# Nanobody substitutions at the interface with ribosomal protein eS24

The target is small ribosomal subunit protein eS24 from Sulfolobus acidocaldarius.

Target sequence: MSQQIKIKVSDKVEGIVERDIQNNVANRRELYIKLFHIGSGTPSRKELVKAIASTFSTAEDLVVVKKVFTNYGSGISYARVNVYKDKDSLQKLEPQYLIGRDTGQKIKKGGKSAQKQQ

Starting nanobody, numbered sequentially along the chain: QVQLVESGGGLVQAGGSLRLSCAASRYNLGRGVTAWFRRAPGKEREFVAAINGPLGFIYYADSVKGRFTISRDHAKNTVSLQMNSLRPEDTAVYYCAIVELAPDPESEEEYKYWGQGTRVTVSA

The predicted pose of the binder on its target:
């Protein structure tokens, strides 16, 4: 359990999987990823999905980025990500708006885009 | 060049067990997706089992669930298929296959590299 999986998001953004929970009832892995992006800004959801899918040898449409939050001013973000065994499990358990947003949208501003700095 | 070598085939009586092994060179089976397929005489090749190396998700054909177990040995860079409660209809040449990415792990068209196969014969 001790080896941390590294995720290369881009030449300037790397991630480390800090938690990895195998959920056999939901047929998914639940990942908590620390992202280092000093000098390049917070990575987009599409960039994260692509990097995670590649790292775990799975399809992008089986990766759902649940939430990304940033420690403002630090160049560090945290992402909660689900990686599913199959589409049926994903579709039963994920809200439709998250499925659509992971397919090419930048990480969208919630009411918190002015976020921790305010 | 990626190469796959299957071993462990042979002749066994119904109800018996065999363990097949797939060893890879120049490819880390902890990455990608590794699968077993089989082809019985006069039939098309069919899916048996697969494992996603990084995630550990495992897939079985309905016909082998509960009897066959796929597993990975990280230290030896091998993937194995433990076949228990064998039946005459399990008689086939068993192939190991790998690919970096398989959106449909049960579809043989997804796999890029294939071994030459190991023969399993189950006598009544």
């Amino acid at each position: 359990m001790s080896q941390q999986i590294k995720i290369k998001v881009s030449d300037k953004v790397e991630g480390i999987v800090e938690r990895d929970i195998q959920n056999n009832v939901a047929n998914r892995r639940e990942l908590y990823i620390k992202l280092f992006h000093i000098g390049s800004g917070t990575p987009s959801r599409k960039e994260l999905v692509k990097a995670i899918a590649s790292t775990f040898s799975t399809a992008e449409d089986l990766v759902v980025v649940k939430k990304v939050f940033t420690n403002y001013g630090s160049g560090i973000s945290y992402a909660r990500v689900n990686v599913y065994k199959d589409k049926d499990s994903l579709q039963k358990l994920e809200p439709q708006y998250l499925i659509g947003r992971d397919t090419g949208q930048k990480i969208k501003k919630g009411g918190k885009s002015a976020q921790k700095q305010q | 060049q990626v190469q796959l070598v299957e071993s462990g085939g042979g002749l066994v009586q119904a109800g018996g067990s065999l363990r097949l092994s797939c060893a890879a060179s120049r490819y880390n089976l902890g990455r990608g997706v590794t699968a077993w397929f089989r082809r019985a005489p006069g039939k098309e090749r069919e899916f048996v089992a697969a494992i996603n190396g990084p995630l550990g998700f495992i897939y079985y054909a309905d016909s082998v669930k509960g009897r066959f177990t796929i597993s990975r040995d990280h230290a030896k860079n091998t993937v194995s298929l433990q076949m228990n409660s064998l039946r005459p209809e399990d008689t086939a040449v068993y192939y190991c296959a790998i690919v970096e990415l398989a959106p449909d792990p049960e579809s043989e068209e997804e796999y890029k590299y294939w071994g030459q196969g190991t023969r399993v014969t189950v006598s009544a």

Every structure and binding outcome described here comes from computation rather than measurement.

## The CDR3 and CDR1 loops

Is changing binder Pro103 to Lys a good or bad idea for binding?

Result: A good idea; predicted affinity rises. Proline only grazes Ala59 in a target loop, whereas lysine rests against it, perhaps because its long, flexible side chain reaches further. This variant becomes the parent sequence, the best design so far, on which further substitutions are made and judged.

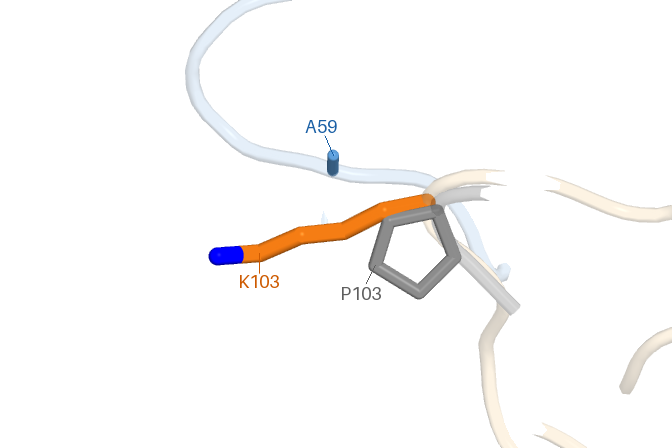
Pro103 to Lys beside target Ala59, with the old side chain gray, the new one orange and target residues blue. Throughout, dashed lines are the polar contacts of just the one model drawn; the discussion ignores those that don't recur across predictions.

Which direction does affinity move with binder Arg31 to Thr and Glu100 to Arg?

Result: Nowhere much, by prediction. Arg100 keeps glutamate's backbone hydrogen bond to target Ser57 and adds bonding to target Ser54. Where Arg31 only brushed the target, the Thr31 backbone bonds to Ser57, but binder Gly32 stops doing so. Gains and losses may cancel, and neither substitution is kept.

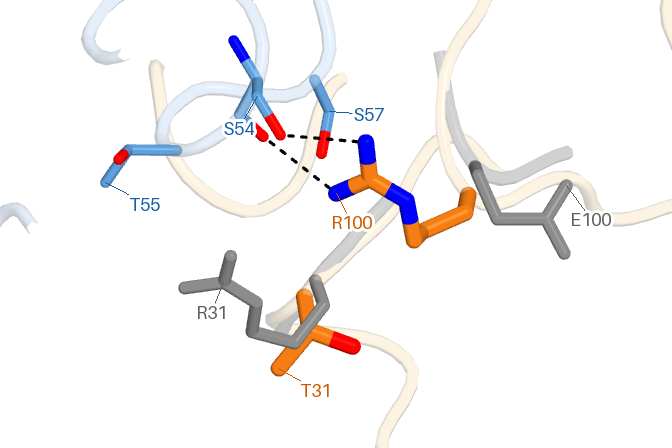
Arg31 to Thr and Glu100 to Arg, with target Ser54, Thr55 and Ser57.

Does the binder's Ser107 to Asp variant gain or lose affinity compared with the parent sequence?

Result: Neither; predicted affinity is conserved. Serine has no stable partner, while aspartate lies against target Gln117, and binder Asp104 now reaches target Gln117 and Gln118. Chain ends like this one are often mobile, so these contacts may be worth little. Ser107 stays.

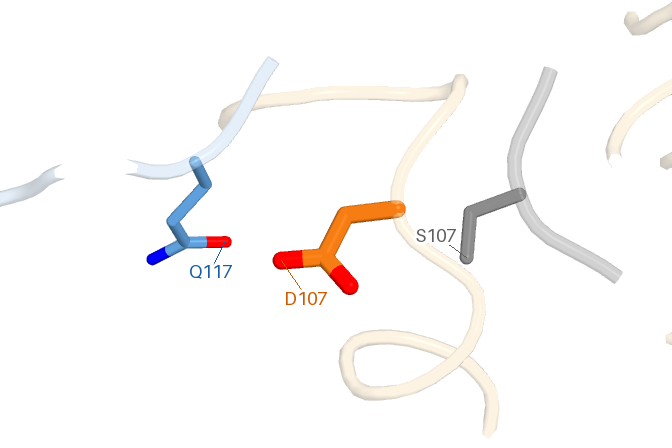
Ser107 to Asp, with target Gln117.

## CDR2 around target Arg29 and Phe56

Is it a good idea to change binder Pro54 to Asp and Phe57 to Gln?

Result: A bad idea; predicted binding drops sharply. In the parent sequence, Pro54 sits against target Phe56 and Ser57, and Phe57 covers target Asn27 through Arg29 and Val83 through Lys85. The variant cannot be placed reliably on the target. Replacing both rings with polar groups probably removes important packing, though their separate effects are unknown.

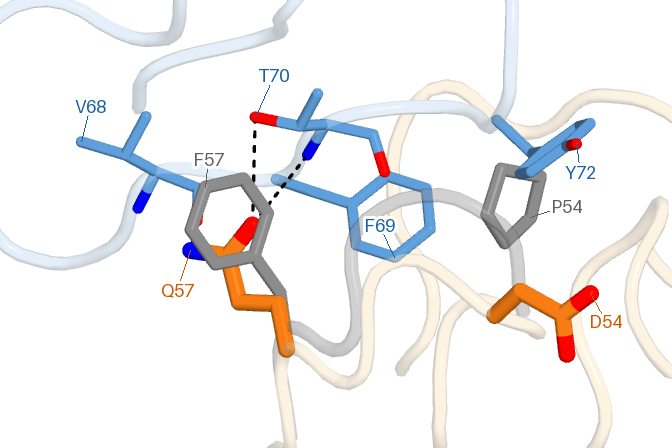
Pro54 to Asp and Phe57 to Gln, with the old binder laid onto the new pose beside target Val68, Phe69, Thr70 and Tyr72.

Which way does affinity go with binder Pro54 to Leu and Leu55 to Trp?

Result: Steeply downward in the prediction. Leu55 normally nestles among target Arg29, Phe56, Thr58 and Val83, its backbone bonded to Arg29, with Pro54 packed alongside. No dependable binding position emerges for the variant. Both replacements are hydrophobic, which suggests that size and loop shape matter here too.

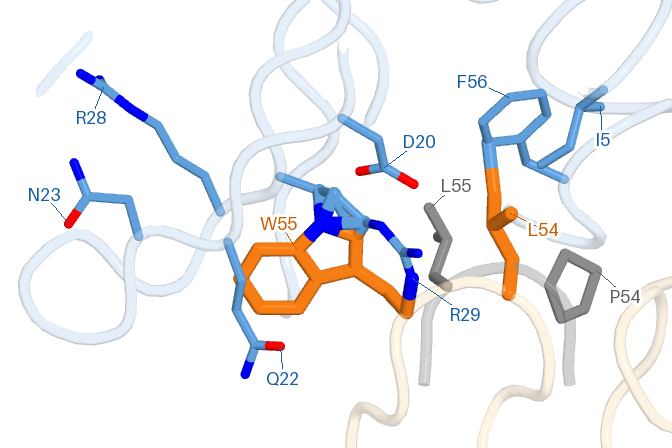
Pro54 to Leu and Leu55 to Trp, with target residues including Gln22, Arg28, Arg29 and Phe56.

## CDR1

Does the binder gain or lose affinity with Arg31 to His?

Result: Neither; computed affinity is about the same. Arginine skims target Ser54, Thr55 and Ser57, and histidine skims only Ser57. Binder Phe57 also loses contact with target Arg29 without evident cost. Position 31 appears to contribute little, and arginine stays.

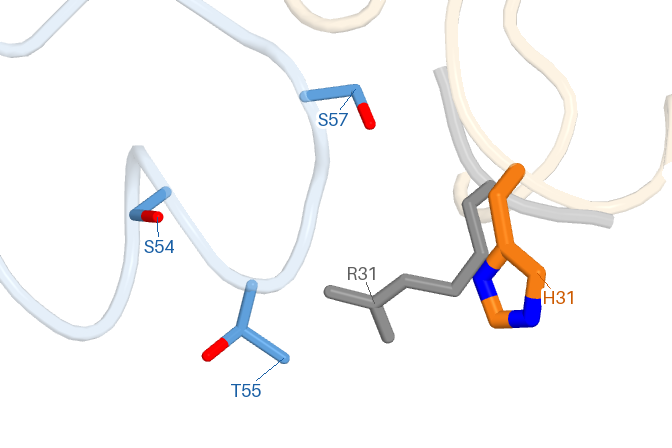
Arg31 to His, with target Ser54, Thr55 and Ser57.

What about binder Gly30 to Ser: good or bad for binding?

Result: Neither, really. Predicted binding holds steady. Neither residue has a lasting target contact, which probably explains the tolerance, although binder Phe57 again leaves target Arg29. Gly30 is retained.

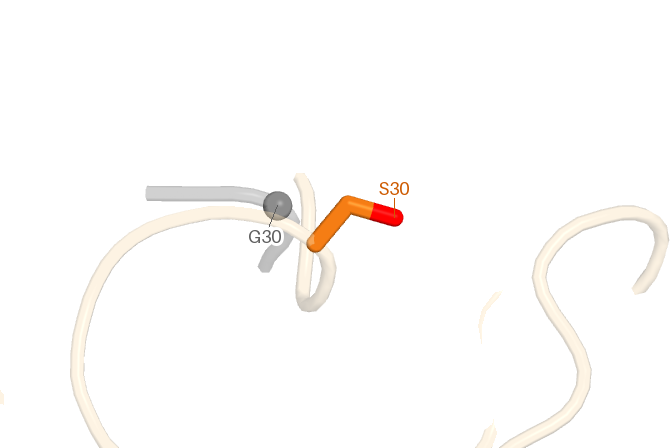
Gly30 to Ser, with no target residue near enough to draw.

## The aromatic residues of CDR2

Where does affinity move with binder Phe57 to Tyr and Tyr59 to Trp?

Result: Downward, by prediction. Tyr57 hydrogen-bonds to the target backbone at Asn27, Arg28, Arg29 and Val83, but gives up packing against the last two. Trp59 still lies against target Lys85 but loses tyrosine's bond to its backbone, and binder Lys103 leaves target Ala59. The new bonds may not repay these losses and the cost of taking a hydroxyl out of water. Either substitution could be responsible.

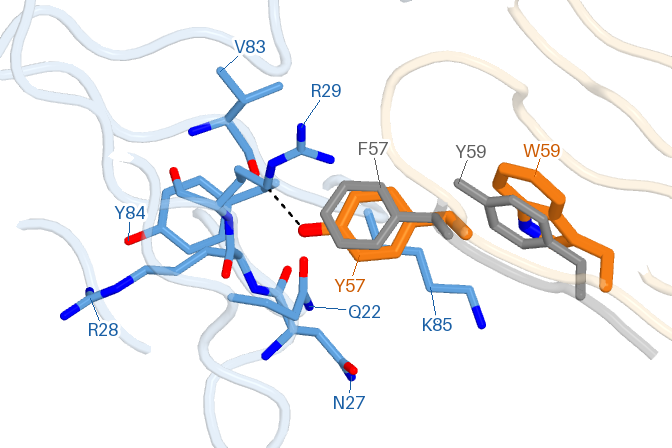
Phe57 to Tyr and Tyr59 to Trp, with target Gln22, Asn27 through Arg29 and Val83 through Lys85.

## CDR3 beside target Ser54, Ser57 and Thr58

Is affinity gained or lost with binder Glu100 to Leu and Leu101 to Ile?

Result: Neither; modelled affinity is conserved. Position 100 bonds to target Ser57 through its backbone, which leucine can also do. Ile101 lies against target Ser57 and Thr58, as Leu101 did. The unchanged contacts fit the outcome, and the parent sequence stands.

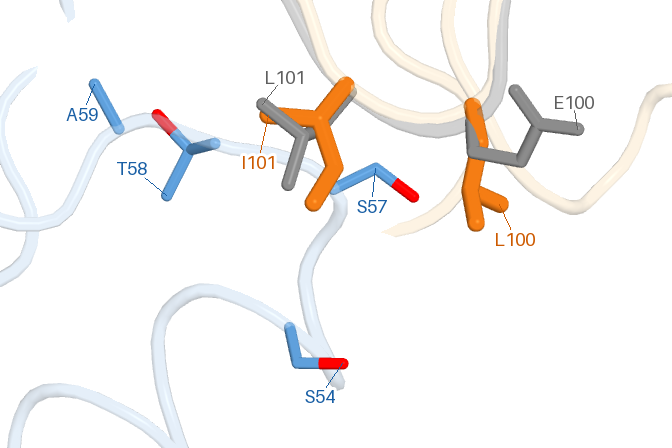
Glu100 to Leu and Leu101 to Ile, with target Ser54, Ser57, Thr58 and Ala59.

Is binder Glu100 to His a good or bad idea?

Result: Probably bad; predicted binding seems to drop. Histidine preserves the backbone bond to target Ser57. Binder Arg31 replaces Gly32 as another partner of that serine, and binder Phe57 loses target Arg29. Similar shifts occur in neutral variants, so the contacts offer no clear explanation.

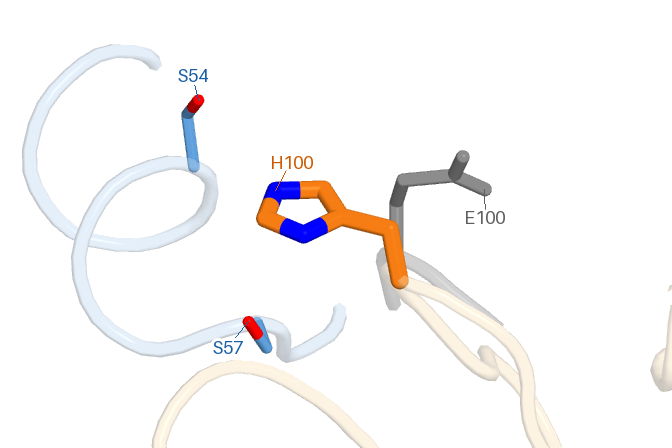
Glu100 to His, with target Ser54 and Ser57.

Which direction does affinity take with binder Leu101 to Ile and Glu106 to Arg?

Result: Upward in the prediction, and both substitutions join the parent sequence. Ile101 retains leucine's contacts with target Ser57 and Thr58 and also reaches Ser54 in the target helix. Binder Ala102 gains a backbone-to-backbone bond with Ser57, while Gly32 loses its bond there. Binder Phe57 trades target Arg29 and Tyr84 for Gln22.

Position 106 has no consistent contact before or after, but reversing its charge could alter loop shape or electrostatics. Neither substitution can take sole credit, especially since Ile101 brings no gain alongside Leu100.

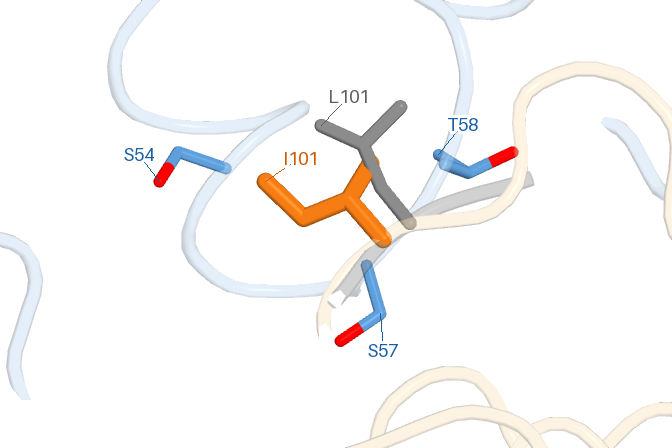
Leu101 to Ile, with target Ser54, Ser57 and Thr58.

Does the binder's Ile101 to His variant gain or lose affinity against this parent sequence?

Result: It loses predicted affinity. Histidine keeps target Ser57 and Thr58 but misses Ser54, and binder Leu55 parts from Thr58. Binder Lys103 gains a salt bridge with target Asp61, yet also approaches the like-charged target Lys87. A flat, polar ring may fit here less well than branched isoleucine.

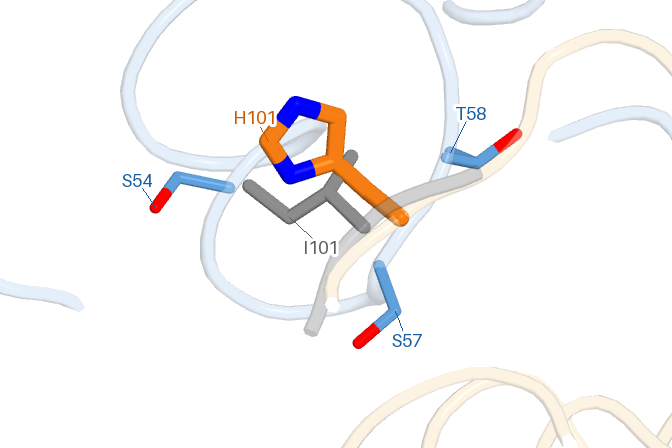
Ile101 to His, with target Ser54, Ser57 and Thr58.

## CDR2 and CDR3 around target Ser57

Binder Asn52 to Tyr: good idea or bad idea?

Result: Bad idea; computed binding falls a long way. Asparagine hydrogen-bonds to the backbone of target Phe56 and Ser57, where the helix gives way to a loop. With tyrosine, the complex has no trustworthy arrangement. Its ring is probably too large to reproduce the small amide's bonds.

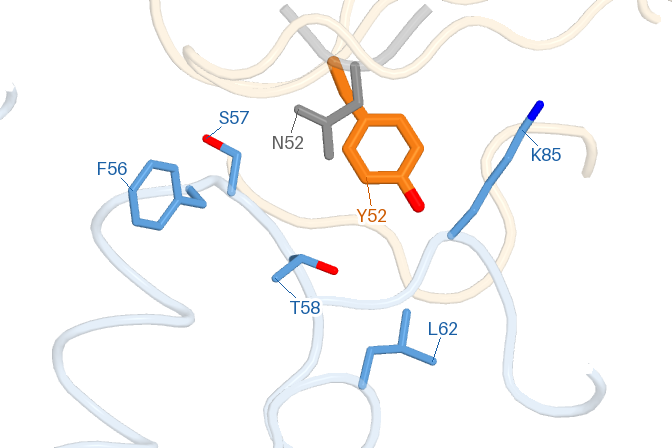
Asn52 to Tyr, with target Phe56, Ser57, Thr58, Leu62 and Lys85.

How does affinity move with binder Ile101 to Tyr and Ala102 to Leu?

Result: It is predicted to move downward. Tyr101 adds a hydrogen bond to target Ser54 but loses isoleucine's packing against target Thr58. Leu102 only brushes target Ser57 through Ala59, without alanine's backbone bond to Ser57. Binder Pro54 also loses a backbone bond to target Arg29. Extra bulk at either position may displace the loop.

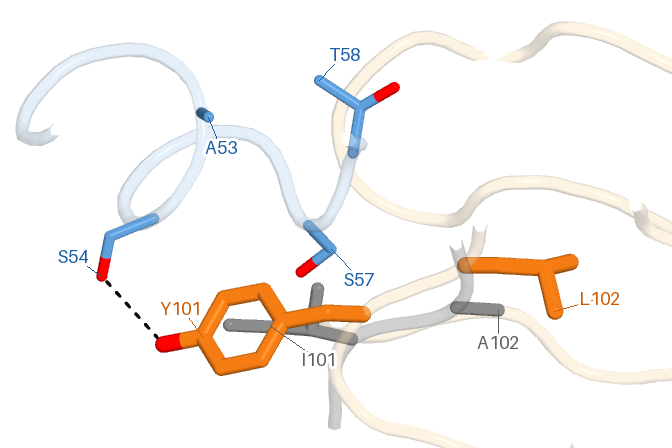
Ile101 to Tyr and Ala102 to Leu, with target Ala53, Ser54, Ser57 and Thr58.

Does the binder gain or lose affinity with Glu100 to Arg alone?

Result: It gains predicted affinity, and Arg100 enters the parent sequence. The backbone bond to target Ser57 remains, and the long side chain adds a hydrogen bond to target Ser54, a plausible source of the gain. Arg100 also bonds to Ser54 in the earlier, neutral pairing with Thr31, so its benefit may be offset by Thr31 or depend on the newer CDR3 residues.

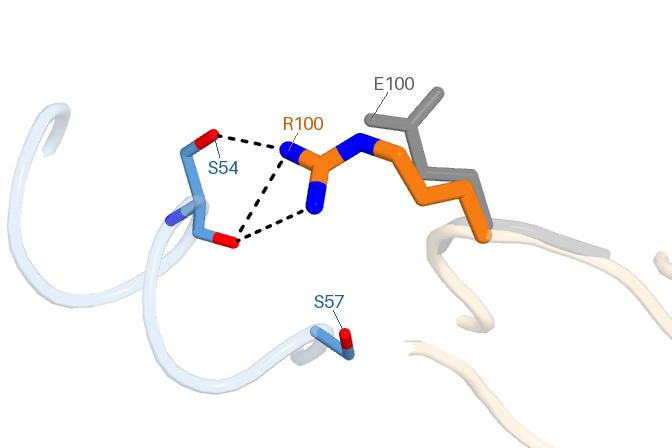
Glu100 to Arg, with target Ser54 and Ser57.

Is binder Asn52 to Leu good or bad for binding?

Result: Bad; predicted binding drops greatly. Leucine rests against target Ser57, but its side chain cannot hydrogen-bond to the backbone there or at target Phe56. Binder Pro54 loses its hold on target Arg29 and Ser57, and binder Leu55 leaves target Thr58. Broader packing by binder Phe57 does not compensate. Since leucine is near asparagine in size, the polar amide is probably what matters.

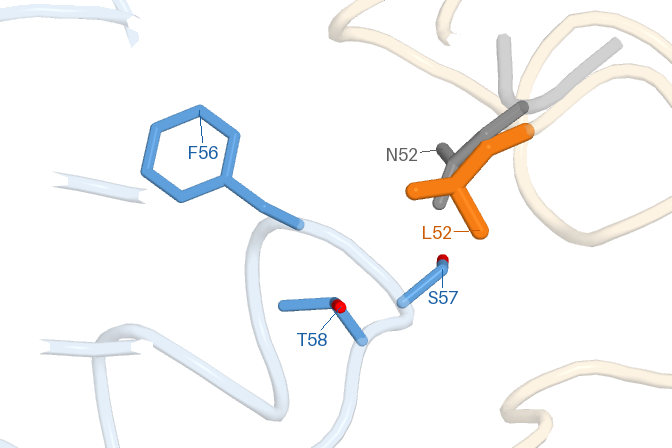
Asn52 to Leu, with target Phe56, Ser57 and Thr58.

## The whole interface

The best design combines Glu100 to Arg, Leu101 to Ile, Pro103 to Lys and Glu106 to Arg. Its interface is confidently modelled, and its predicted binding is far better than that of the starting nanobody.

Final sequence: QVQLVESGGGLVQAGGSLRLSCAASRYNLGRGVTAWFRRAPGKEREFVAAINGPLGFIYYADSVKGRFTISRDHAKNTVSLQMNSLRPEDTAVYYCAIVRIAKDPRSEEEYKYWGQGTRVTVSA

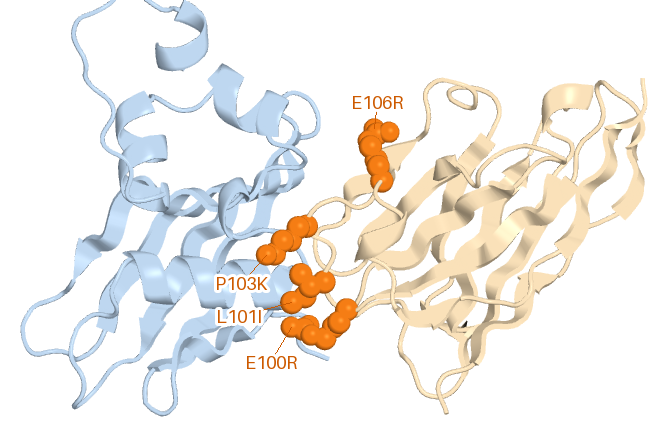
The final complex, with the target pale blue, the binder pale orange and side chains that differ from the start as orange spheres.

The predictions favor a closely fitted CDR2. Binder Asn52 supplies a small amide for the backbone of target Phe56 and Ser57, while binder Pro54 and Leu55 provide compact hydrophobic packing around Phe56 and backbone bonds to target Arg29. Binder Phe57 lays a nonpolar ring against the target's strands, and binder Ile58 and Tyr59 hydrogen-bond to target Lys85.

In CDR3, they favor a long hydrogen-bond donor, Arg100, for target Ser54 and a branched aliphatic residue, Ile101, against target Ser54, Ser57 and Thr58. Small Ala102 bonds to the backbone of target Ser57, and flexible Lys103 reaches target Ala59. Binder Arg106 accompanies these, though its own contribution is unresolved.

The substitutions tried at binder positions 30, 31 and 107 make little predicted difference. The predictions argue against bulky or nonpolar replacements for Asn52, against histidine at 101 and probably at 100, and against the paired changes that make 54 and 57 polar or enlarge 54 and 55, 57 and 59, or 101 and 102.